# Edits to an antibody Fv against a Eucalyptus helical-domain protein

The target was the bifunctional inhibitor/plant lipid transfer protein/seed storage helical domain-containing protein from Eucalyptus.

Target sequence (residues cited without a prefix): MTRKGPSPLVTSLLVTALILSSQLAPRVEAVCDASRLLPCLPAFGSPYVQPTAECCGRLKEQQPCLCDFMKDPRYRKYVDSPRAKEILQTCQIPYPRC

Starting Fv (heavy chain H: and light chain L:, each numbered sequentially): VH: EVQLQQSGPELVKPGASVKMSCKASGYTFTVLIMHWNKQSHGKSLEWIGYIVPYYGQTGYNHKFKGKATLTVDKSSSTAYMDVRTLTSEDSAVYYCGRWDIFDDDYWGQGTTLTVSS VL: DVLMTQTPLSLPVSLGDQASISCRSSQTLLDKYGNNNLEWYLQKPGQSPKLLIYKASNRVSGVPDRFSGSGSGTDFTLKISRVEAEDLGVYYCFQSLQIPFTFGGGTKLEIK

Predicted starting complex, target first:
Amino acid sequence: MTRKGPSPLVTSLLVTALILSSQLAPRVEAVCDASRLLPCLPAFGSPYVQPTAECCGRLKEQQPCLCDFMKDPRYRKYVDSPRAKEILQTCQIPYPRC
Amino acid sequence: EVQLQQSGPELVKPGASVKMSCKASGYTFTVLIMHWNKQSHGKSLEWIGYIVPYYGQTGYNHKFKGKATLTVDKSSSTAYMDVRTLTSEDSAVYYCGRWDIFDDDYWGQGTTLTVSS
Amino acid sequence: DVLMTQTPLSLPVSLGDQASISCRSSQTLLDKYGNNNLEWYLQKPGQSPKLLIYKASNRVSGVPDRFSGSGSGTDFTLKISRVEAEDLGVYYCFQSLQIPFTFGGGTKLEIK
């Protein structure tokens, strides 16, 4: 399915196959990993704890996934909250429009 | 089942130090903040400070700065409090507590410290 | 430091009575999110404190609905509509807005 160093024709077919594969069986776990945000849990759970540089870096890394986390019941209480908005603001990350 | 198991009672002399422990189980120790409180016999509680086990970061009540030191051992899921230069004013029950705005509070059973000459 | 003043210090009751405990803070406990950072704890003899009410008015799961918290800013009240024997002990208010976090002096709920 994936190939390295191919001709332009083979590269085009691989790109097409990857697009079709993602539409047929999207893998949120392959793109998004909420465990990467573990450094932020102290700040989410405790307003007197400010997010660290590590936490902010992990939020920037996972920024494309924030809407998915906000829809997931396991993570929604952490990321869809007024505290989460403040943490994102402190980290200079736009609050996602979902 | 979340449990915070504290070390047993301590009887110590003035001027000594004591290190008490709080072993956590039933949750991921590293990701939630541990708090410590003091209760002198028949009196209200005083908040001592917190520790963030993931980072080792602490915040102290100014009344306990220099008196109490909070540490963790992540490999054993254990929080520690060292209380130095003991006087009779340090005689109390000491509680560890896991506090979070999203979960219930959990408190250890308490460690009784008696400082007696 | 935020001073937390509870009244009364002792509250003798008969079983079935209504009880009311007041807590005043020296500074507002209302945060920028609109929450009052005031908790109520019950400590029964020989036990560690147990959280009853958080953010002034929210009962912890499993706490009977005869317990209610109210108030905002600097003035807060815990009410028990019908006191039962299991409710006896010392009640503490606690502020979690500003370090150092502080407890009230306690109110002992006891049988007259």
């Amino acid at each position: 399915m994936t190939r390295k160093g191919p001709s332009p024709l083979v590269t085009s077919l691989l790109v097409t196959a990857l697009i079709l594969s993602s539409q047929l069986a999207p893998r949120v776990e392959a793109v998004c990993d909420a465990s990467r945000l573990l450094p932020c849990l102290p700040a989410f759970g405790s307003p007197y704890v400010q997010p660290t540089a590590e936490c902010c870096g992990r939020l920037k890394e996972q920024q494309p996934c924030l809407c998915d986390f906000m829809k997931d019941p396991r993570y929604r209480k952490y990321v869809d909250s007024p505290r989460a908005k403040e943490i994102l603001q402190t980290c200079q990350i736009p609050y996602p429009r979902c | 089942e979340v449990q915070l198991q504290q070390s047993g009672p301590e009887l110590v002399k003035p001027g000594a130090s004591v290190k008490m422990s709080c072993k956590a189980s039933g949750y991921t120790f590293t990701v939630l903040i541990m708090h410590w409180n003091k209760q002198s016999h028949g009196k209200s509680l005083e908040w001592i400070g917190y520790i963030v086990p993931y980072y080792g970061q602490t915040g102290y009540n100014h009344k306990f700065k220099g008196k109490a030191t909070l540490t963790v051992d992540k490999s054993s899921s254990t929080a520690y409090m060292d209380v130095r230069t003991l006087t009779s004013e340090d005689s109390a029950v000491y509680y560890c507590g896991r506090w979070d705005i999203f979960d219930d509070d959990y408190w250890g059973q308490g460690t009784t410290l008696t400082v007696s000459s | 430091d935020v001073l937390m003043t509870q009244t009364p210090l002792s509250l003798p009751v008969s079983l079935g009575d209504q009880a009311s405990i007041s807590c005043r803070s020296s500074q507002t406990l209302l945060d920028k999110y609109g929450n009052n950072n005031l908790e109520w704890y019950l400590q029964k003899p020989g036990q560690s404190p147990k959280l009853l009410i958080y953010k002034a008015s929210n009962r912890v799961s499993g706490v009977p609905d005869r317990f209610s918290g109210s108030g905002s800013g600097t003035d807060f009240t815990l009410k028990i509509s019908r006191v039962e024997a299991e409710d006896l002990g010392v009640y503490y208010c606690f502020q979690s807005l500003q370090i150092p976090f502080t407890f009230g002096g306690g109110t002992k709920l006891e049988i007259k």

All structures and outcomes below came from computational predictions, and no affinity was measured.

(1) H:V52I, in CDR-H2, was expected to enhance affinity over the starting design. Valine had rested against target P42, and isoleucine kept that contact while also reaching V49. The extra methylene probably improved hydrophobic packing enough to outweigh a lost salt bridge between H:D103 and K77. This candidate became the current lead.

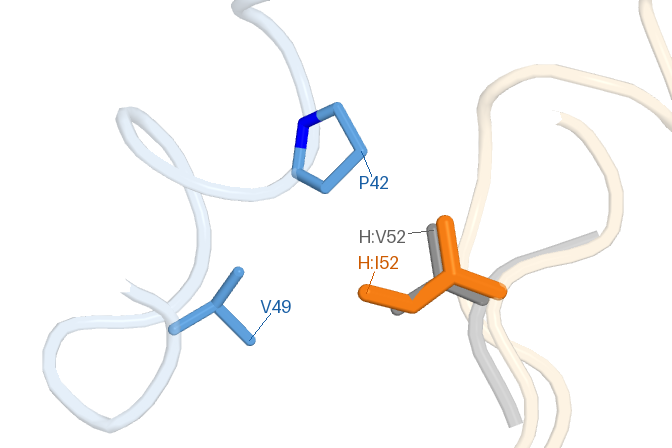
H:V52I beside P42 and V49, with the old side chain gray, the new one orange and target residues blue. The close-ups each come from a single predicted structure, whose polar contacts are dashed; the text follows the consensus of the predictions, so the two can differ.

(2) With L:S96I in CDR-L3, the model found binding less likely, and the edit was dropped. Serine had made no consistent contact, whereas isoleucine lay against Y48. However, H:Y54 lost its hydrogen bond and packing with E54, and L:Y33 exchanged packing on R83 for E86. These disturbances may have cost more than the added contact returned.

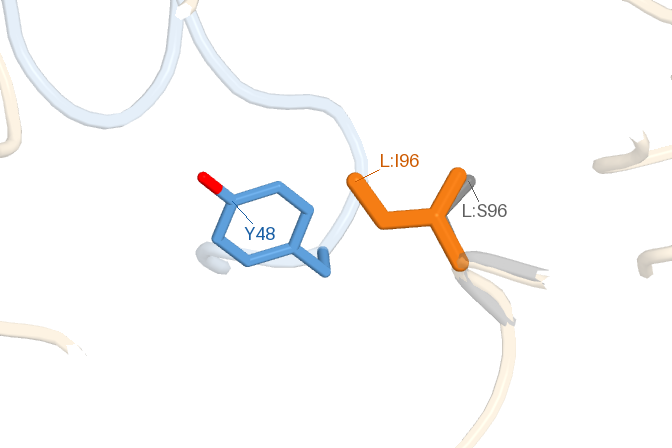
L:S96I near target Y48, with the old binder superposed on the new pose.

(3) H:I33V in CDR-H1 and L:Y33F in CDR-L1 were together expected to enhance affinity, and both entered the current lead. The smaller H:V33 kept P42 but released Y48. Lacking the hydroxyl, L:F33 packed against E86 instead of hydrogen bonding to it and left P82 and R83, while L:K32 lost its salt bridge to E86. Meanwhile H:I101 gained P47 and R83, and H:F102 gained S81. Closer seating of CDR-H3 may explain the benefit, which could not be assigned to either edit.

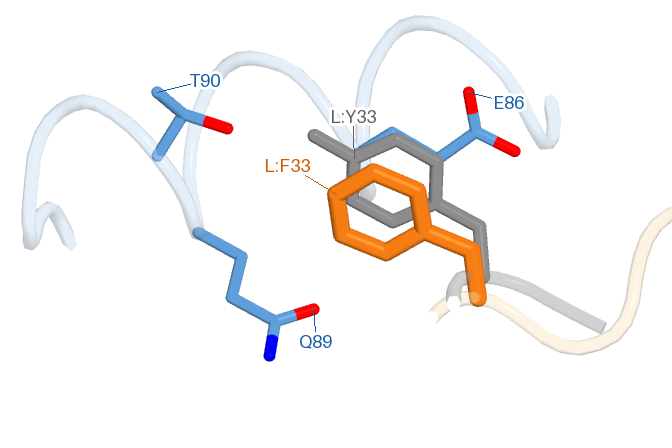
L:Y33F near target E86, Q89 and T90, with the old binder superposed on the new pose.

(4) The candidate combining H:Y55F in CDR-H2 and H:W99L in CDR-H3 was far less likely to bind, by the model, and was discarded. Phenylalanine still touched T52 but could not reproduce tyrosine's hydrogen bonds to T52 and the P39 backbone. H:W99 had only grazed G45 and S46, while leucine met Y48. H:L32 gained L41, but the H:Y54 bond to E54 disappeared, as did CDR-H3 packing on G45 and S81. The missing hydroxyl plausibly contributed, although its effect was not isolated.

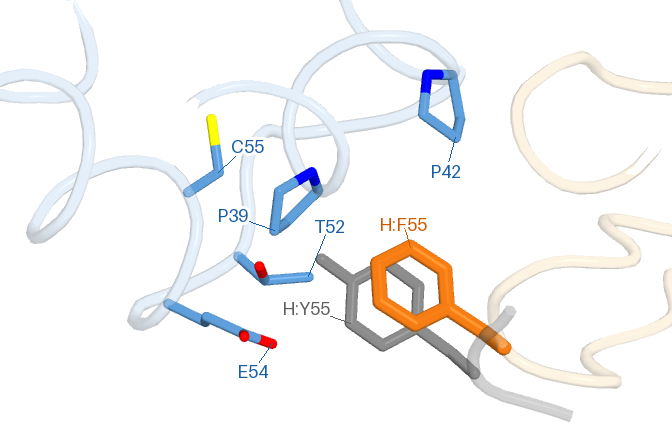
H:Y55F among target P39, P42, T52, E54 and C55.

(5) A large reduction in affinity was expected from H:I101M in CDR-H3. Methionine preserved the backbone hydrogen bond to G45 and the packing on G45 and R83, but lost P47. Farther away, H:V31 left L38 and H:Y54 stopped bonding to E54. A flexible, unbranched chain may have seated the loop less well than isoleucine, which was retained.

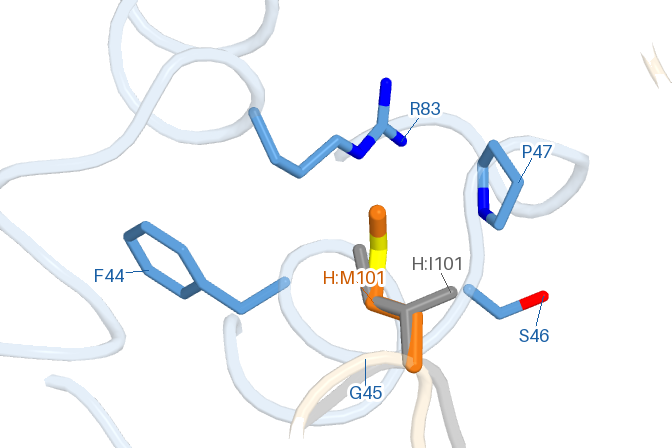
H:I101M with target F44 to P47 and R83.

(6) H:I101W also made binding much less likely in the model and was rejected. Tryptophan reached P47 and R83, but the pose shifted and the backbone hydrogen bond and packing with G45 were gone. H:W99 gained Y48, while H:V31 again lost L38 and H:Y54 its bond to E54. The indole was probably too bulky for the previous arrangement.

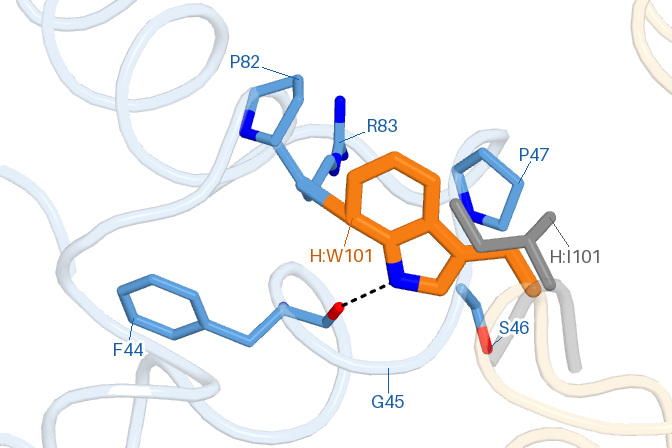
H:I101W near target G45, P47, P82 and R83, with the old binder superposed on the new pose.

(7) H:V31K in CDR-H1, paired with H:I101K, was expected to reduce affinity sharply, so neither was kept. H:V31 had covered L38 and L41, and H:I101 had lain against G45, P47 and R83. The model could not place this candidate reliably, leaving no new contacts to interpret. Positive charges beside the leucines and R83 were a possible cause.

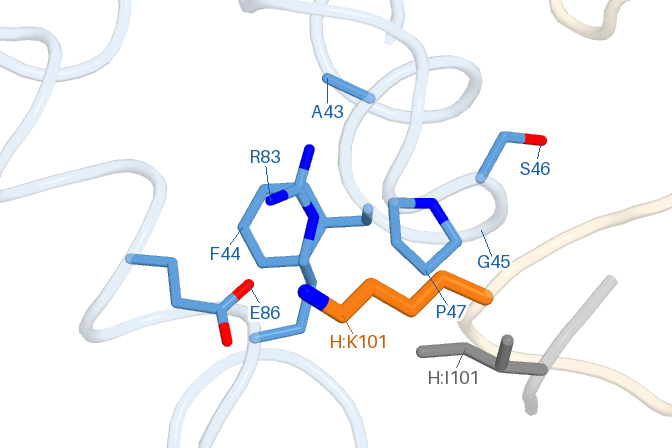
H:I101K near target G45, P47, R83 and E86, with the variant overlaid on the earlier pose.

(8) Introducing H:I52F with L:F101I in CDR-L3 left the Fv far less likely to bind, by the model, and the current lead stood. H:I52 had fitted against P42 and V49, and L:F101 against Y48. No trustworthy pose emerged, so crowding at the former site and loss of aromatic packing at the latter remained conjectures.

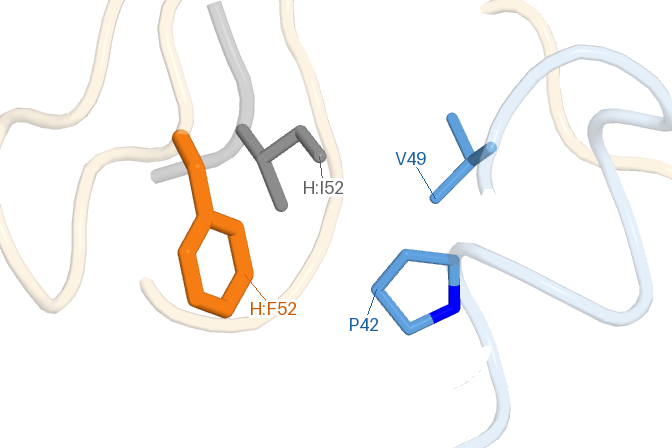
H:I52F beside target P42 and V49, with the variant overlaid on the earlier pose.

(9) Predicted affinity was essentially unchanged by L:L30V in CDR-L1, which was not adopted. Neither leucine nor valine engaged the target consistently, which probably explains the tolerance. Elsewhere, H:Y55 gained packing on P39 and H:V31 lost L38.

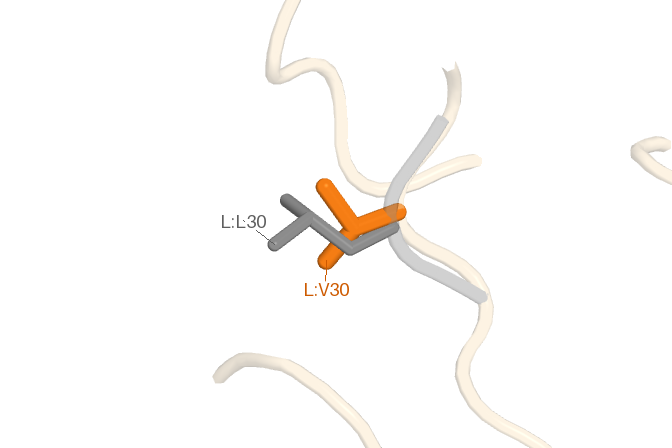
L:L30V, with the old binder superposed on the new pose and no target residue near enough to draw.

(10) H:F102Y in CDR-H3 was expected to reduce affinity, and phenylalanine stayed. Its ring had nestled among F44, G45, K77, Y78 and S81. Tyrosine kept most of this packing and formed hydrogen bonds to S81 and the F44 backbone, so the contacts alone did not explain the decline. The new bonds may not have repaid the cost of stripping water from the hydroxyl.

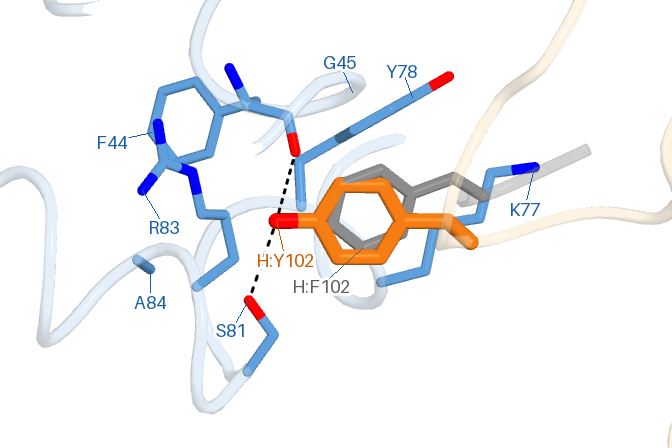
H:F102Y among target F44, G45, K77, Y78 and S81.

(11) The model rated H:Y55H less likely to bind, and it was set aside. Histidine formed a hydrogen bond to E54 but gave up those to T52 and the P39 backbone, along with packing on T52. Its shorter side chain apparently could not reach the site occupied by the tyrosine hydroxyl.

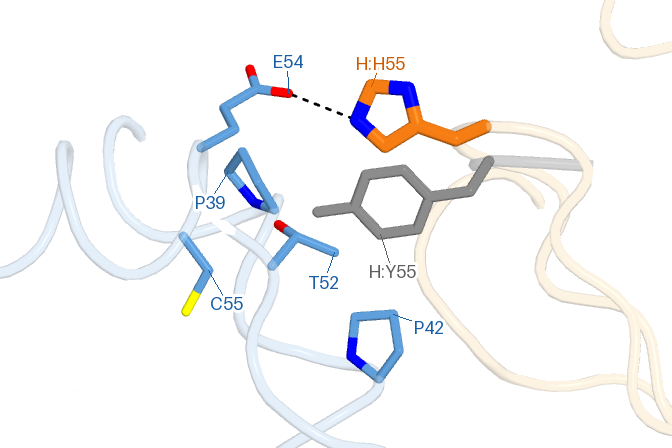
H:Y55H with target P39, P42, T52, E54 and C55.

(12) H:I101W combined with L:F33W was expected to reduce affinity greatly and was not carried forward. Here H:W101 kept the G45 backbone bond and packing on G45 and P47, but lost R83. L:W33 spread beyond E86 onto P47, P82 and R83, while H:F102 lost S81. Since H:I101W had also fared badly alone, the broader light-chain contact seemingly failed to compensate for it.

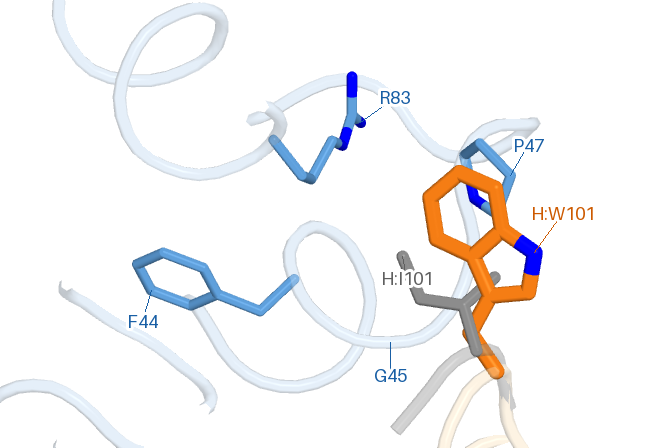
H:I101W beside target F44, G45, P47 and R83.

(13) For H:Y50H in CDR-H2 with H:D100E in CDR-H3, modelled binding became far less likely, and both were dropped. H:Y50 had leaned on Y48 and H:D100 had brushed G45, but neither replacement held a lasting contact. The pose moved, and H:I101 lost its backbone bond to G45. Weaker support for Y48, an altered CDR-H3 shape or both could have been responsible.

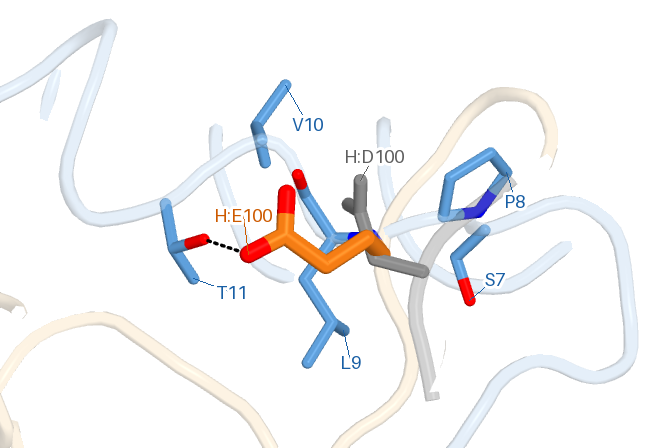
H:D100E with target S7 to T11, with the old binder superposed on the new pose.

(14) Expected affinity fell steeply when H:D100P accompanied H:F102Y, leaving the current lead in place. H:D100 had made only marginal contact with G45, whereas H:F102 was extensively packed, and the edited Fv had no dependable pose. Because H:F102Y alone had been less damaging, proline may have added harm by constraining the loop backbone.

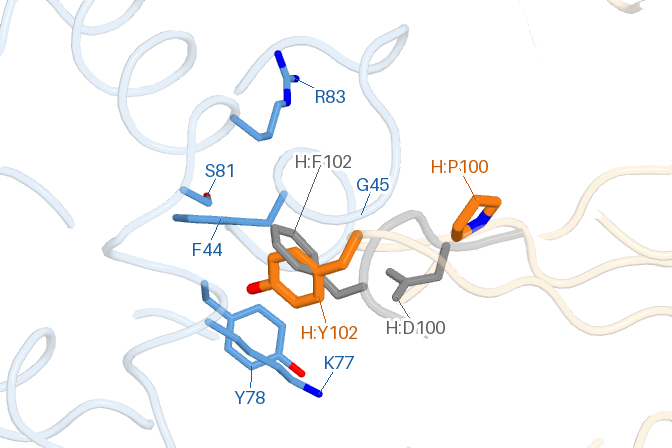
H:D100P and H:F102Y near target F44, G45, K77 and Y78, with the variant overlaid on the earlier pose.

(15) The candidate carrying H:I101E and the reversion L:F33Y was about as likely to bind as the current lead, by the model, and did not replace it. Glutamate kept the backbone bond and packing with G45 but lost P47 and R83, and H:F102 lost S81. L:Y33 recovered P82, R83 and its hydrogen bond to E86, and the L:K32 salt bridge to E86 returned. Light-chain gains may have balanced heavy-chain losses.

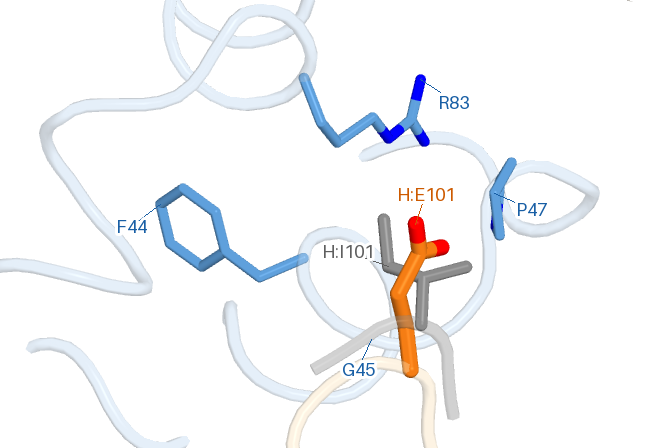
H:I101E beside target F44, G45, P47 and R83.

(16) H:T28L and H:V31G, both in CDR-H1, were expected to enhance affinity, and this candidate became the current lead. Threonine had lacked a stable contact, but leucine reached L38. Glycine only skimmed L38, L41 and P42, where valine had packed against the leucines. In exchange, H:L32 gained packing on L41, H:Y54 on L38 and H:Y55 on P39. Removing the side chain may have let its neighbours settle onto this helix, though neither edit was tested alone.

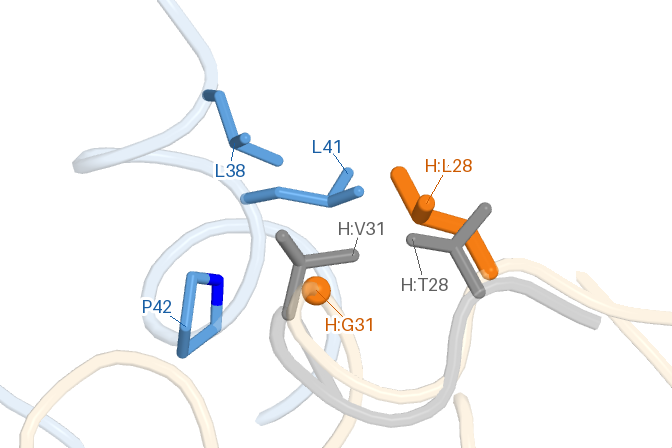
H:T28L and H:V31G beside target L38, L41 and P42.

(17) H:L28Y left expected affinity about the same, and leucine was retained. Tyrosine touched L41 as well as L38, but H:V33 lost P42 and H:Y54 lost L38. The larger ring appeared to redistribute packing without improving it.

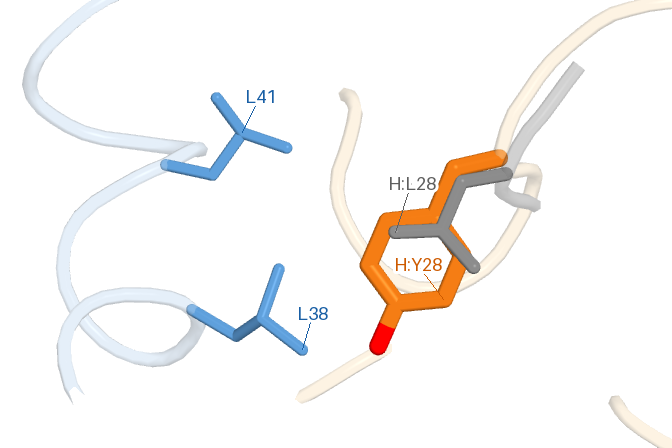
H:L28Y against target L38 and L41.

The best design overall was candidate 16, carrying H:T28L, H:V31G, H:I33V, H:V52I and L:Y33F. By the model it was far more likely to bind than the starting Fv, although confidence in its interface was moderate.

Final sequence: VH: EVQLQQSGPELVKPGASVKMSCKASGYLFTGLVMHWNKQSHGKSLEWIGYIIPYYGQTGYNHKFKGKATLTVDKSSSTAYMDVRTLTSEDSAVYYCGRWDIFDDDYWGQGTTLTVSS VL: DVLMTQTPLSLPVSLGDQASISCRSSQTLLDKFGNNNLEWYLQKPGQSPKLLIYKASNRVSGVPDRFSGSGSGTDFTLKISRVEAEDLGVYYCFQSLQIPFTFGGGTKLEIK

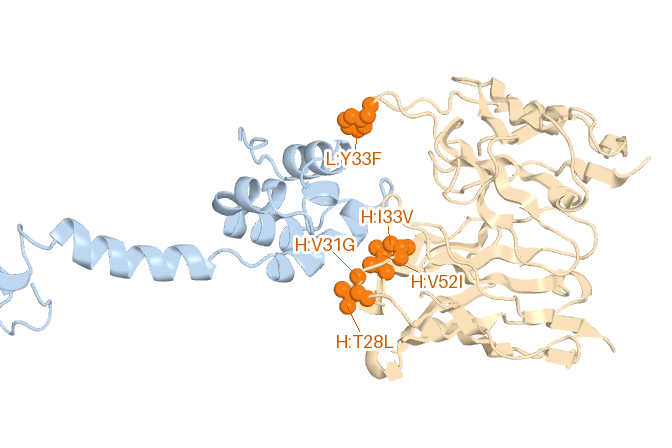
The final complex, with the target pale blue, the binder pale orange and side chains differing from the start as orange spheres.

Taken together, the predictions favored closely fitted hydrophobic side chains over target L38, L41, P42 and V49: H:L32, H:V33, H:I52 and leucine or tyrosine at H:28, accompanied by glycine at H:31. Target Y48 was held by H:H35, H:Y50, L:I99 and L:F101. Polar anchoring came from H:Y54 bonding to E54 and from tyrosine at H:55 reaching T52 and the P39 backbone. In CDR-H3, the model preferred phenylalanine at H:102 and isoleucine at H:101, with its backbone bonded to G45. Opposite E86 it favored L:F33 alongside H:V33, although L:Y33 paired with H:E101 did comparably well.

The predictions disfavored methionine or tryptophan at H:101, a hydroxyl at H:102, histidine at H:55 and isoleucine at L:96. Paired edits that introduced lysines, replaced H:W99 or H:D100, or shrank the aromatic residues around Y48 also fared badly, though individual blame remained uncertain. Additional contacts did not by themselves raise predicted affinity.